Target, a multi-ubiquitin domain-containing protein from the Terrabacteria group (possibly a single domain of it): METEKKKSTTLMINGRAREWNDKEISFEELVGLAYPNPPQGSNIEYTITFRRGNGNKPEGSLKAGQSVKVKEGMIFDVTPTDLS

Starting antibody Fv: VH: QVQLVQSGAEVKKPGASVKVSCKASGYTAPLQYIHWVRQAPGQGLEWMGTILVVLGHTNYAQKFQGRVSMTRDTSTSTVYMELSSLRYEDTAVYYCARKPPAVDVGSPYVSVSGLAYWGQGTLVTVSS VL: QSVLTQPASVSGSPGQSITISCTGTSSEIGDDNYVSWYQQHPGKAPKLMIYEDSKRASGVSSRFSGSKSGNTASLTISGLQAEDEADYYCFSYKGSTRYVFGGGTKLTVL

Modelled complex:
Amino acid sequence: METEKKKSTTLMINGRAREWNDKEISFEELVGLAYPNPPQGSNIEYTITFRRGNGNKPEGSLKAGQSVKVKEGMIFDVTPTDLS
Amino acid sequence: QVQLVQSGAEVKKPGASVKVSCKASGYTAPLQYIHWVRQAPGQGLEWMGTILVVLGHTNYAQKFQGRVSMTRDTSTSTVYMELSSLRYEDTAVYYCARKPPAVDVGSPYVSVSGLAYWGQGTLVTVSS
Amino acid sequence: QSVLTQPASVSGSPGQSITISCTGTSSEIGDDNYVSWYQQHPGKAPKLMIYEDSKRASGVSSRFSGSKSGNTASLTISGLQAEDEADYYCFSYKGSTRYVFGGGTKLTVL
């Protein structure tokens, strides 16, 4: 098995530290990390907020289809809402 | 070891649709992307689109918007690419390729951001 | 959809070094993107050689190296061998949203 040391960014996602290797992270990627076995059906909607982000936007929200550039120690909260 | 096995060759008429399958074995991290790339005879590689397997979220090349649909069936570890309104110029080998997740804790695979795994290709011939 | 610019063909003799260029716009190749390189022998699927501009994929000979400067990525193959004769493609990617191949380069080893 090959292991390759690389630059990674530590992100906090729902209170858990995760190593992330890309320069950006998308809404969909954050949902997949936070809830890797999402509930069945199409009745769940997610809300994402972040803080300790990059300079001009240190905090905010992330909508479906959007991405944000990552920064060491950036904090994400991914919250499901059951729409049924 | 990750392998991608595609469905067999197809012959279609202009105006028809084709649906190619790509079954992953060996593993399935939720954040993986499956990309579809085609190659017409004697031509280069052409990116068609990608699907984030965990959510089914898709991103298509503008050229194929309205004609391509990518779906997945997580219970069988299979993704599908469907191309409609086929034309003669759609004759090509269609490949699926896997981009490993950007984070891959506990996996035997290092987080490699390139298209590290490719299916064997599926020839689709459009002829009358 | 755009296509990254590669020379249509390059050639070299066994033992020589060659470089294949890949040029795009600043939004295609620059500080915010990664470039990967693929080798394709006739009748085979492409094989990942280089990713993240300069990192070699597992099992790829150290004779292959990648670099990126400005809006141009380069694949260098040193110590050319007959088995290196193939088509080579660059591929630019940024996160999950932008993906484009180069037009391909046929490498002939004479």
């Amino acid at each position: 098995m090959e292991t390759e040391k690389k630059k990674s960014t530590t992100l906090m996602i729902n209170g858990r530290a995760r190593e992330w290797n890309d320069k950006e992270i998308s809404f969909e990627e954050l949902v997949g990390l936070a809830y890797p076995n999402p509930p069945q059906g199409s009745n769940i909607e997610y809300t994402i907020t972040f803080r300790r982000g990059n300079g001009n936007k240190p905090e905010g929200s992330l909508k479906a289809g959007q991405s944000v550039k990552v920064k060491e120690g950036m904090i994400f909260d991914v919250t499901p809402t059951d729409l049924s | 070891q990750v392998q991608l096995v595609q469905s067999g060759a197809e012959v279609k008429k202009p105006g028809a649709s084709v649906k190619v399958s790509c079954k992953a074995s060996g593993y399935t991290a939720p954040l993986q992307y499956i990309h579809w790339v085609r190659q017409a005879p004697g031509q280069g590689l052409e990116w068609m689109g990608t699907i984030l397997v965990v959510l089914g979220h898709t991103n298509y090349a503008q050229k194929f918007q309205g004609r391509v649909s990518m779906t997945r069936d997580t219970s069988t570890s299979t993704v599908y690419m469907e191309l409609s309104s086929l034309r003669y110029e759609d004759t090509a080998v269609y490949y699926c390729a896997r981009k490993p997740p950007a984070v891959d804790v506990g996996s035997p695979y290092v987080s490699v951001s390139g298209l590290a795994y490719w299916g064997q290709g599926t020839l689709v011939t459009v002829s009358s | 959809q755009s296509v990254l610019t590669q020379p249509a063909s390059v050639s070299g003799s066994p033992g020589q070094s060659i470089t294949i260029s890949c040029t795009g716009t600043s939004s295609e190749i620059g500080d915010d993107n990664y470039v990967s390189w693929y080798q394709q022998h006739p009748g085979k699927a492409p094989k990942l050689m280089i990713y993240e501009d300069s990192k070699r994929a597992s099992g790829v000979s150290s004779r292959f190296s990648g670099s990126k400067s400005g809006n141009t990525a380069s694949l260098t193959i040193s110590g050319l061998q007959a088995e290196d004769e193939a088509d080579y493609y660059c591929f630019s990617y940024k996160g999950s949203t932008r993906y484009v191949f180069g037009g391909g380069t046929k490498l002939t080893v004479l």

Numbering runs sequentially along each chain. Antibody residues are marked VH or VL, and unmarked residues belong to the target. All structures and outcomes here come from calculation, with no affinity measured.

The starting Fv covers a strand bearing Glu19 and Trp20, the loop from Asn21 to Lys23, and a helix bearing Glu28, Glu29 and Leu33. CDR-H1 and CDR-H2 meet the helix, CDR-H3 follows the strand into the loop, and VL faces Lys23, Glu24 and Lys69. This design is the initial lead.

## Variant 1

VH Tyr33→Pro is predicted to be strongly deleterious. The CDR-H1 tyrosine lies against Glu29 and hydrogen-bonds to it, while the variant cannot be placed reliably on the target. Proline has no hydrogen-bond donor and restricts the backbone, and either could explain the loss.

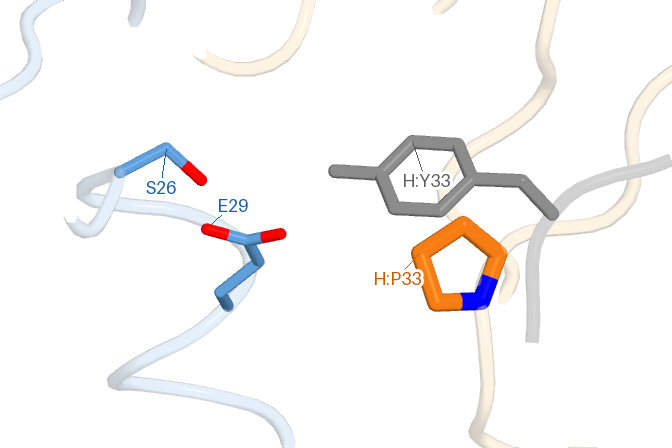
VH Tyr33→Pro near Ser26 and Glu29, with the old side chain in gray, the new one in orange and target residues in blue. In every panel, a dashed line is a polar contact in that particular model; the discussion ignores those that don't recur across predictions.

## Variant 2

The calculation heavily disfavors VL Asp32→His/Tyr51→Phe. No dependable binding mode emerges. VL Asp32, in CDR-L1, forms a salt bridge with Lys69, whereas the framework tyrosine has no persistent contact. Losing the negative charge is the likelier cause, although the mutations are not tested separately.

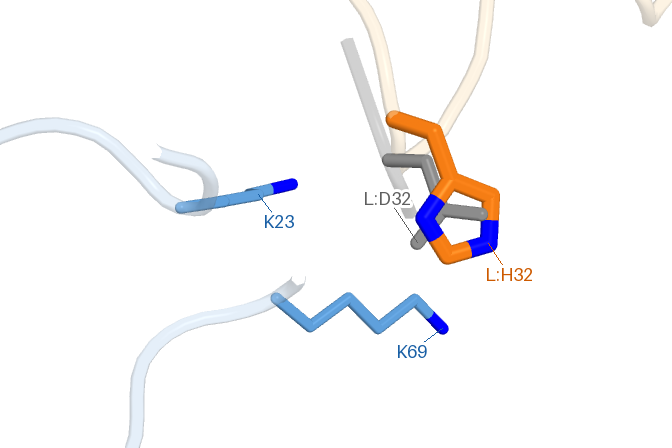
VL Asp32→His with target Lys23 and Lys69.

## Variant 3

VH Leu55→Asp/VL Ser58→Gly is also predicted to be highly deleterious. The CDR-H2 leucine rests against Glu28 and Val31, and the CDR-L2 serine makes no lasting contact. The variant's placement is uncertain, but exchanging a nonpolar side chain for a carboxylate beside Glu28 would plausibly sacrifice packing and add repulsion.

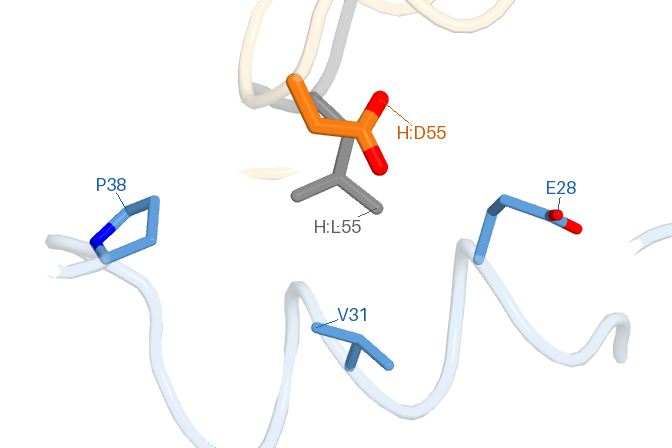
VH Leu55→Asp, overlaid on the earlier design's pose, with target Glu28, Val31 and Pro38.

## Variant 4

VH Leu31→Pro is disfavored by a wide margin. This CDR-H1 leucine sits among Trp20, Glu29, Gly32 and Leu33, a largely nonpolar patch, and without it the model settles on no credible complex. Proline probably cannot reach as far and may distort the loop.

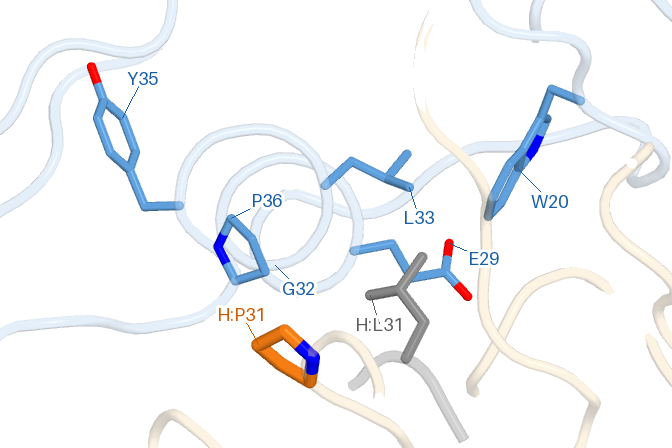
VH Leu31→Pro with target Trp20, Glu29, Gly32 and Leu33.

## Variant 5

For VL Asp31→Tyr/Tyr34→Val, the prediction is strongly deleterious. Both original CDR-L1 residues engage Lys23, the aspartate through a backbone hydrogen bond and the tyrosine through packing. The variant has no trustworthy pose, so disrupting the surroundings of Lys23 is only a likely explanation. The starting design remains the current lead.

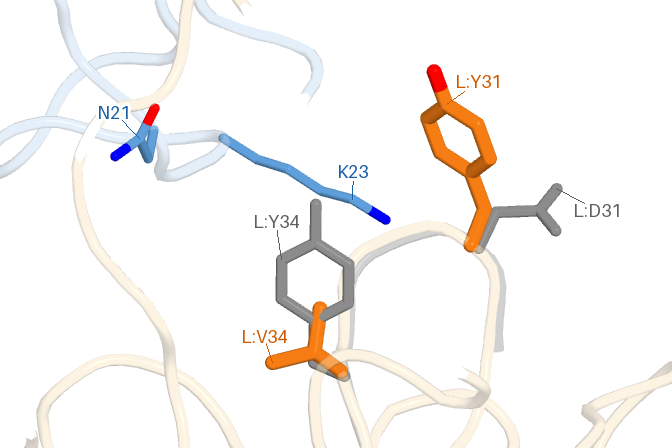
VL Asp31→Tyr/Tyr34→Val, overlaid on the earlier design's pose, with target Asn21 and Lys23.

## Variant 6

VH Pro101→Leu is predicted to be beneficial. The CDR-H3 proline has no regular contact, but leucine reaches Trp20 and Glu29, and VH Val105 now meets Glu19. Covering more of the tryptophan with an aliphatic side chain probably helps. This variant becomes the current lead.

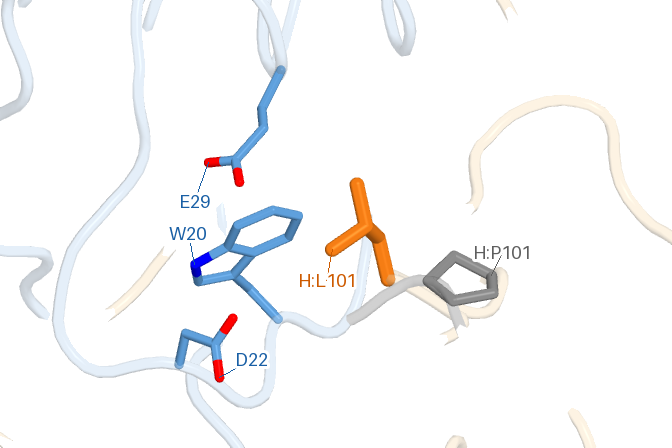
VH Pro101→Leu with target Trp20, Asp22 and Glu29.

## Variant 7

The calculation disfavors VH Lys99→Tyr/Ser107→Ala/VL Asp32→Gly. The salt bridges from VH Lys99 to Asp22 and VL Asp32 to Lys69 disappear, with the tyrosine only grazing Asp22 and the glycine Lys23. VH position 107 stays out of contact.

New backbone hydrogen bonds form with Asn21 and Asp22, but VH Ser111 loses its bond to Asn21, and VH Tyr33 and VH Leu52 lose packing against the helix. The new bonds apparently cannot make up for these combined losses.

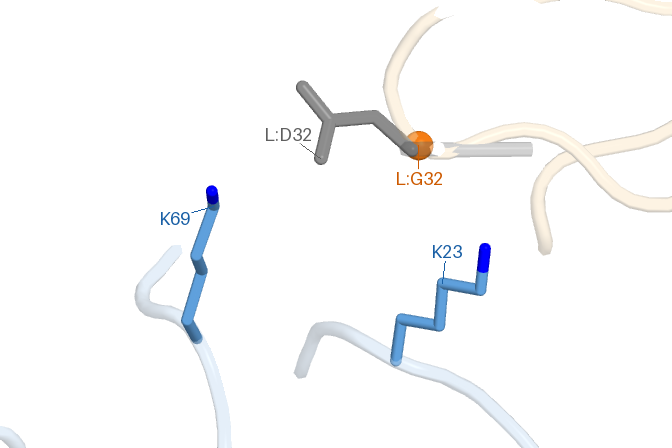
VL Asp32→Gly with target Lys23 and Lys69.

## Variant 8

VH Val110→Gly is predicted to be neutral. The CDR-H3 valine's contact with Lys6 goes, while VH Leu101 picks up Leu33. Either the Lys6 contact matters little or the changes offset each other. The current lead keeps its valine.

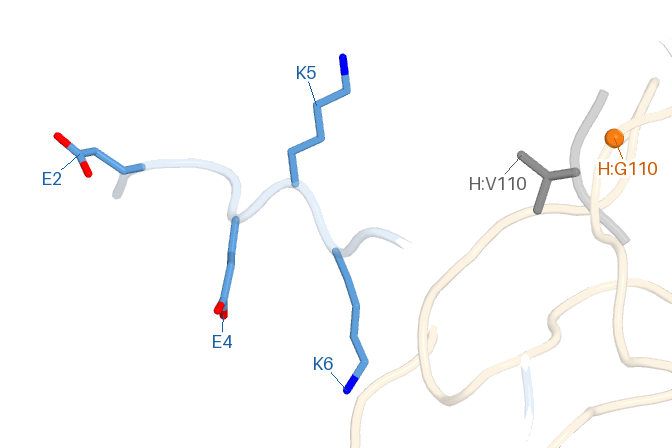
VH Val110→Gly with target Glu2, Glu4, Lys5 and Lys6.

## Variant 9

VH Leu55→Ile is favored by the calculation. Isoleucine keeps the Glu28 contact but gives up Val31. Elsewhere, VH Leu101 gains Leu33 and VH Val105 leaves Glu19. These exchanges do not clearly explain the gain, although the position stays nonpolar, unlike with aspartate. The isoleucine joins the current lead.

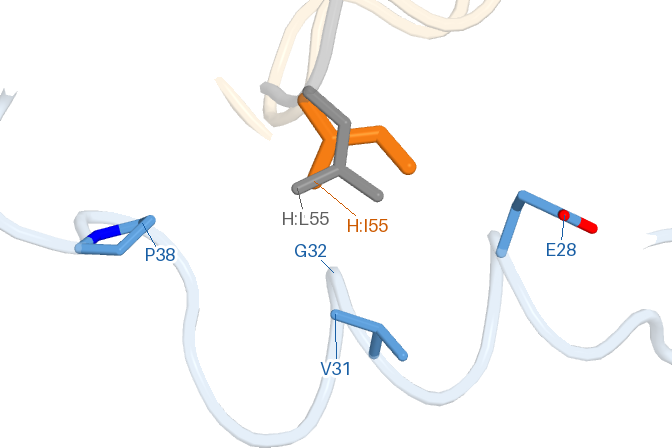
VH Leu55→Ile with target Glu28, Val31, Gly32 and Pro38.

## Variant 10

VH His57→Tyr/Pro100→Asp/Ser111→Leu is predicted to be beneficial. In CDR-H2, tyrosine lies against Glu28 as histidine did. In CDR-H3, the aspartate brushes Asn21 where proline had no stable contact, and leucine trades serine's backbone hydrogen bond to Asn21 for packing across Glu19, Trp20 and Asn21.

VH Leu31 gains contact with Trp20, Glu29 and Gly32, while VH Leu101 withdraws from Glu29 and Leu33. Better coverage around Trp20 is a plausible reason, though no single mutation can be credited. All three are carried forward.

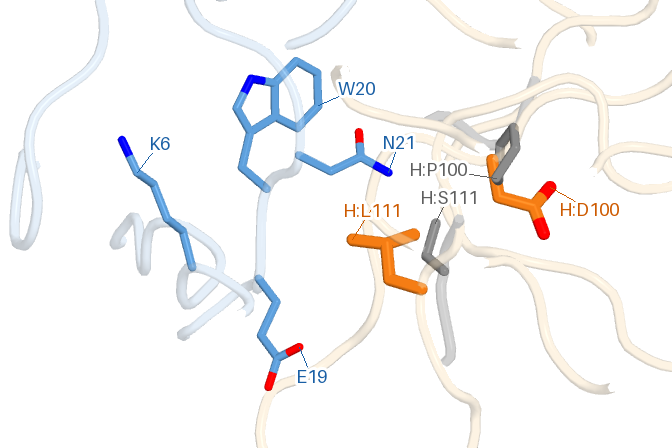
VH Pro100→Asp/Ser111→Leu with target Lys6, Glu19, Trp20 and Asn21.

## Variant 11

VH Leu111→Tyr comes out as deleterious in the prediction. Tyrosine retains Asn21 but loses Glu19 and Trp20, and a new contact between VL Lys94 and Glu24 does not compensate. The rigid ring seems to fit this stretch less well than the branched leucine, which stays.

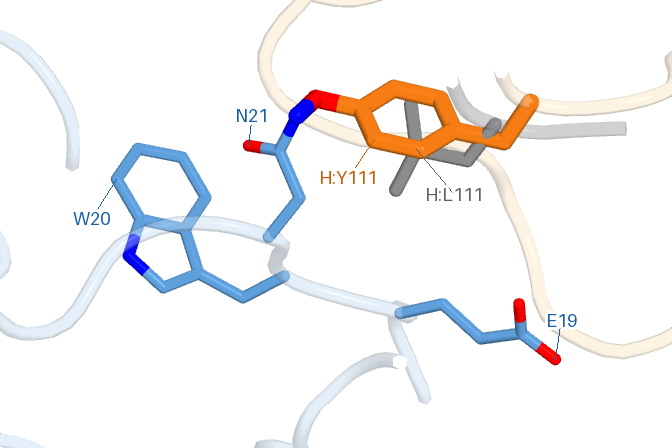
VH Leu111→Tyr with target Glu19, Trp20 and Asn21.

## Variant 12

VH Asp100→Met is disfavored. Both side chains only skim Asn21, so the effect is probably indirect. VH Leu101 regains Glu29, but the main-chain hydrogen bonds from VH Leu101 to Asn21 and VH Val105 to Ala17 are lost. Aspartate may help shape CDR-H3 for pairing with the target backbone, and it is retained.

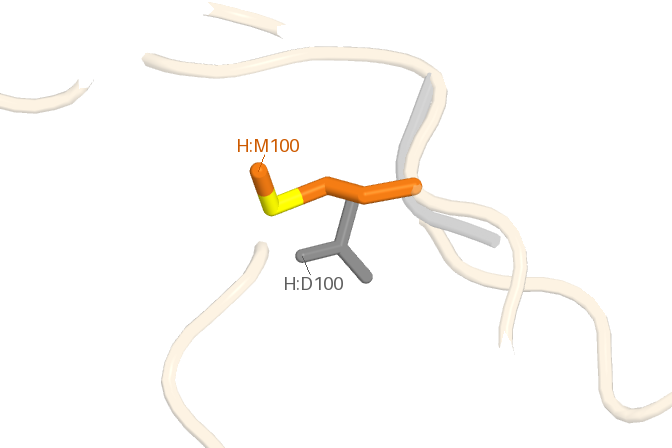
VH Asp100→Met, with no target residue near enough to be drawn.

## Variant 13

The calculation favors VH Gln32→Phe/VL Glu52→Leu. In CDR-L2, glutamate hardly reaches Asn21, whereas leucine nestles against Lys7 and Asn21 and makes a backbone hydrogen bond with Lys7. VH Ser113 gains a hydrogen bond to Asn21 as VH Leu101 loses its own.

Neither residue at VH position 32 holds a contact, so the leucine is the more evident contributor, though phenylalanine could act through CDR-H1 conformation. Both enter the current lead.

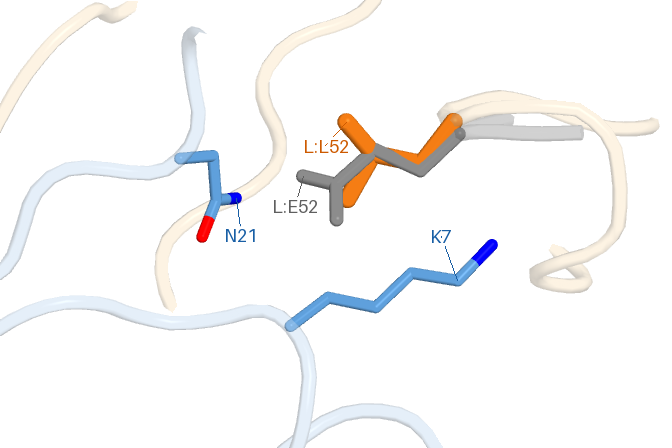
VL Glu52→Leu with target Lys7 and Asn21.

## Variant 14

VH Leu101→Trp/VL Tyr34→Gly/Leu52→Phe is predicted to be severely deleterious. The new tryptophan keeps Trp20 and adds Asp22 and a main-chain bond to Asn21, yet VH Lys99 loses its salt bridge with Asp22. Glycine abandons the tyrosine's contacts with Asp22 and Lys23. Phenylalanine still touches Lys7 and Asn21, but the hydrogen bond to Lys7 goes, as does that from VH Ser113 to Asn21.

Crowding in one place and a gap in another may together unsettle the Asn21–Lys23 loop contacts. The current lead stands.

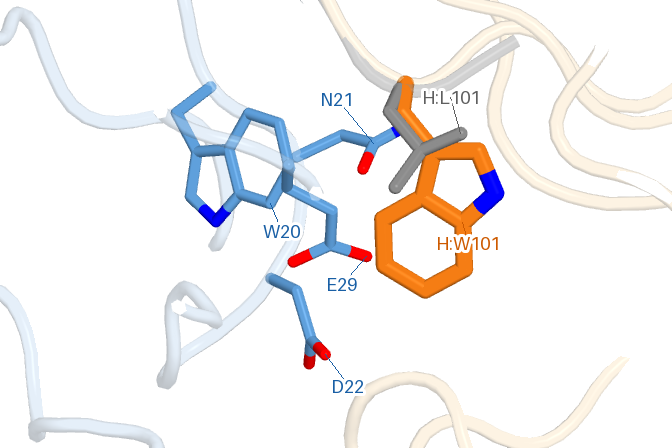
VH Leu101→Trp with target Trp20, Asn21, Asp22 and Glu29.

## Variant 15

VH Ile55→Gln/Val103→Ile/Leu111→Glu is strongly disfavored. Glutamine touches Glu28 and Gly32, but neighboring VH Val54 loses its main-chain bond to Asn37. The new isoleucine keeps the main-chain bond to Glu19 without valine's packing, and VH Val105 moves against that residue.

Glutamate forfeits the leucine's contacts with Glu19, Trp20 and Asn21, and both VH Ser113 and VL Leu52 lose interactions with Asn21. Replacing a nonpolar side chain with an acid near Glu19 is a reasonable suspect, but the effects cannot be separated. None of the mutations is kept.

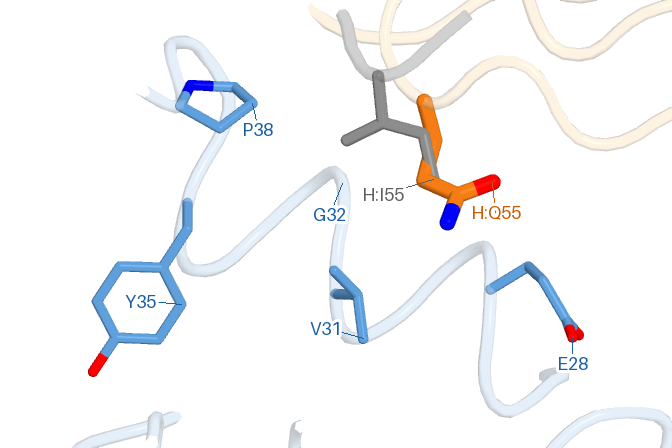
VH Ile55→Gln with target Glu28, Val31, Gly32, Tyr35 and Pro38.

## Variant 16

VH Ala102→Gly is predicted to be deleterious. The CDR-H3 alanine sits against Trp20, while glycine makes only glancing contact with Glu19, Trp20 and Leu33. VH Leu111 also loses Trp20, and VH Val54 its bond to Asn37. The methyl group probably fills a small space and steadies the loop, so alanine stays.

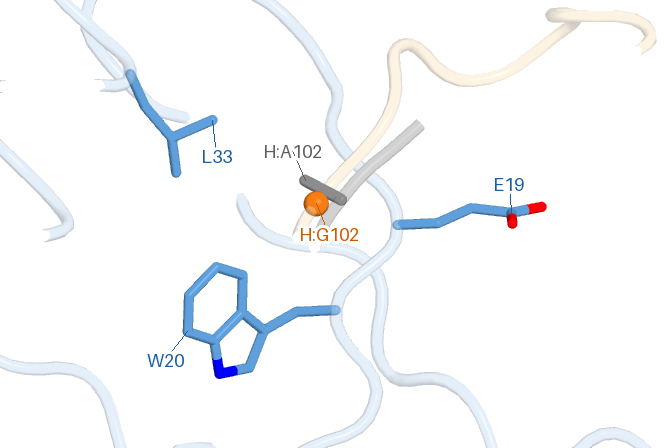
VH Ala102→Gly with target Glu19, Trp20 and Leu33.

## The resulting design

Variant 13 is the best overall, strongly favored over the start and modelled with a confident interface. It carries VH Gln32→Phe/Leu55→Ile/His57→Tyr/Pro100→Asp/Pro101→Leu/Ser111→Leu and VL Glu52→Leu.

Final sequence: VH: QVQLVQSGAEVKKPGASVKVSCKASGYTAPLFYIHWVRQAPGQGLEWMGTILVVIGYTNYAQKFQGRVSMTRDTSTSTVYMELSSLRYEDTAVYYCARKDLAVDVGSPYVLVSGLAYWGQGTLVTVSS VL: QSVLTQPASVSGSPGQSITISCTGTSSEIGDDNYVSWYQQHPGKAPKLMIYLDSKRASGVSSRFSGSKSGNTASLTISGLQAEDEADYYCFSYKGSTRYVFGGGTKLTVL

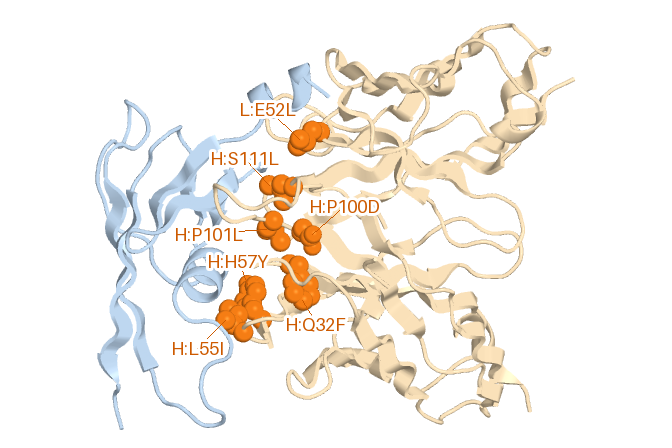
The final complex, with the target in pale blue, the Fv in pale orange and side chains that differ from the start as orange spheres.

## What the target wants

The predictions favor aliphatic coverage of Trp20, supplied by leucines at VH 31, 101 and 111 and alanine at VH 102. Along the helix, they favor VH Tyr33 hydrogen-bonding to Glu29 and a nonpolar residue, preferably isoleucine, at VH 55 beside Glu28. VL Leu52 extends the modelled packing to Lys7 and Asn21.

Around this core, the favored designs pair VH Lys99 with Asp22 and VL Asp32 with Lys69, and keep VL Asp31 and VL Tyr34 beside Lys23, although this evidence comes from combined mutations. Aspartate is preferred to methionine at VH 100, perhaps because it supports CDR-H3 backbone pairing. In the final model, VH Val103 and VH Val105 pair with Glu19 and Ala17, and VH Asp104 forms salt bridges with Arg16 and Arg18, though it is never varied.

The calculations argue against proline at VH 31 or 33, glycine at VH 102 and tyrosine at VH 111. With less certainty, they also discourage polar or acidic replacements at VH 55 and 111, tryptophan at VH 101, shrinking VL Tyr34, and breaking the salt bridges to Asp22 and Lys69.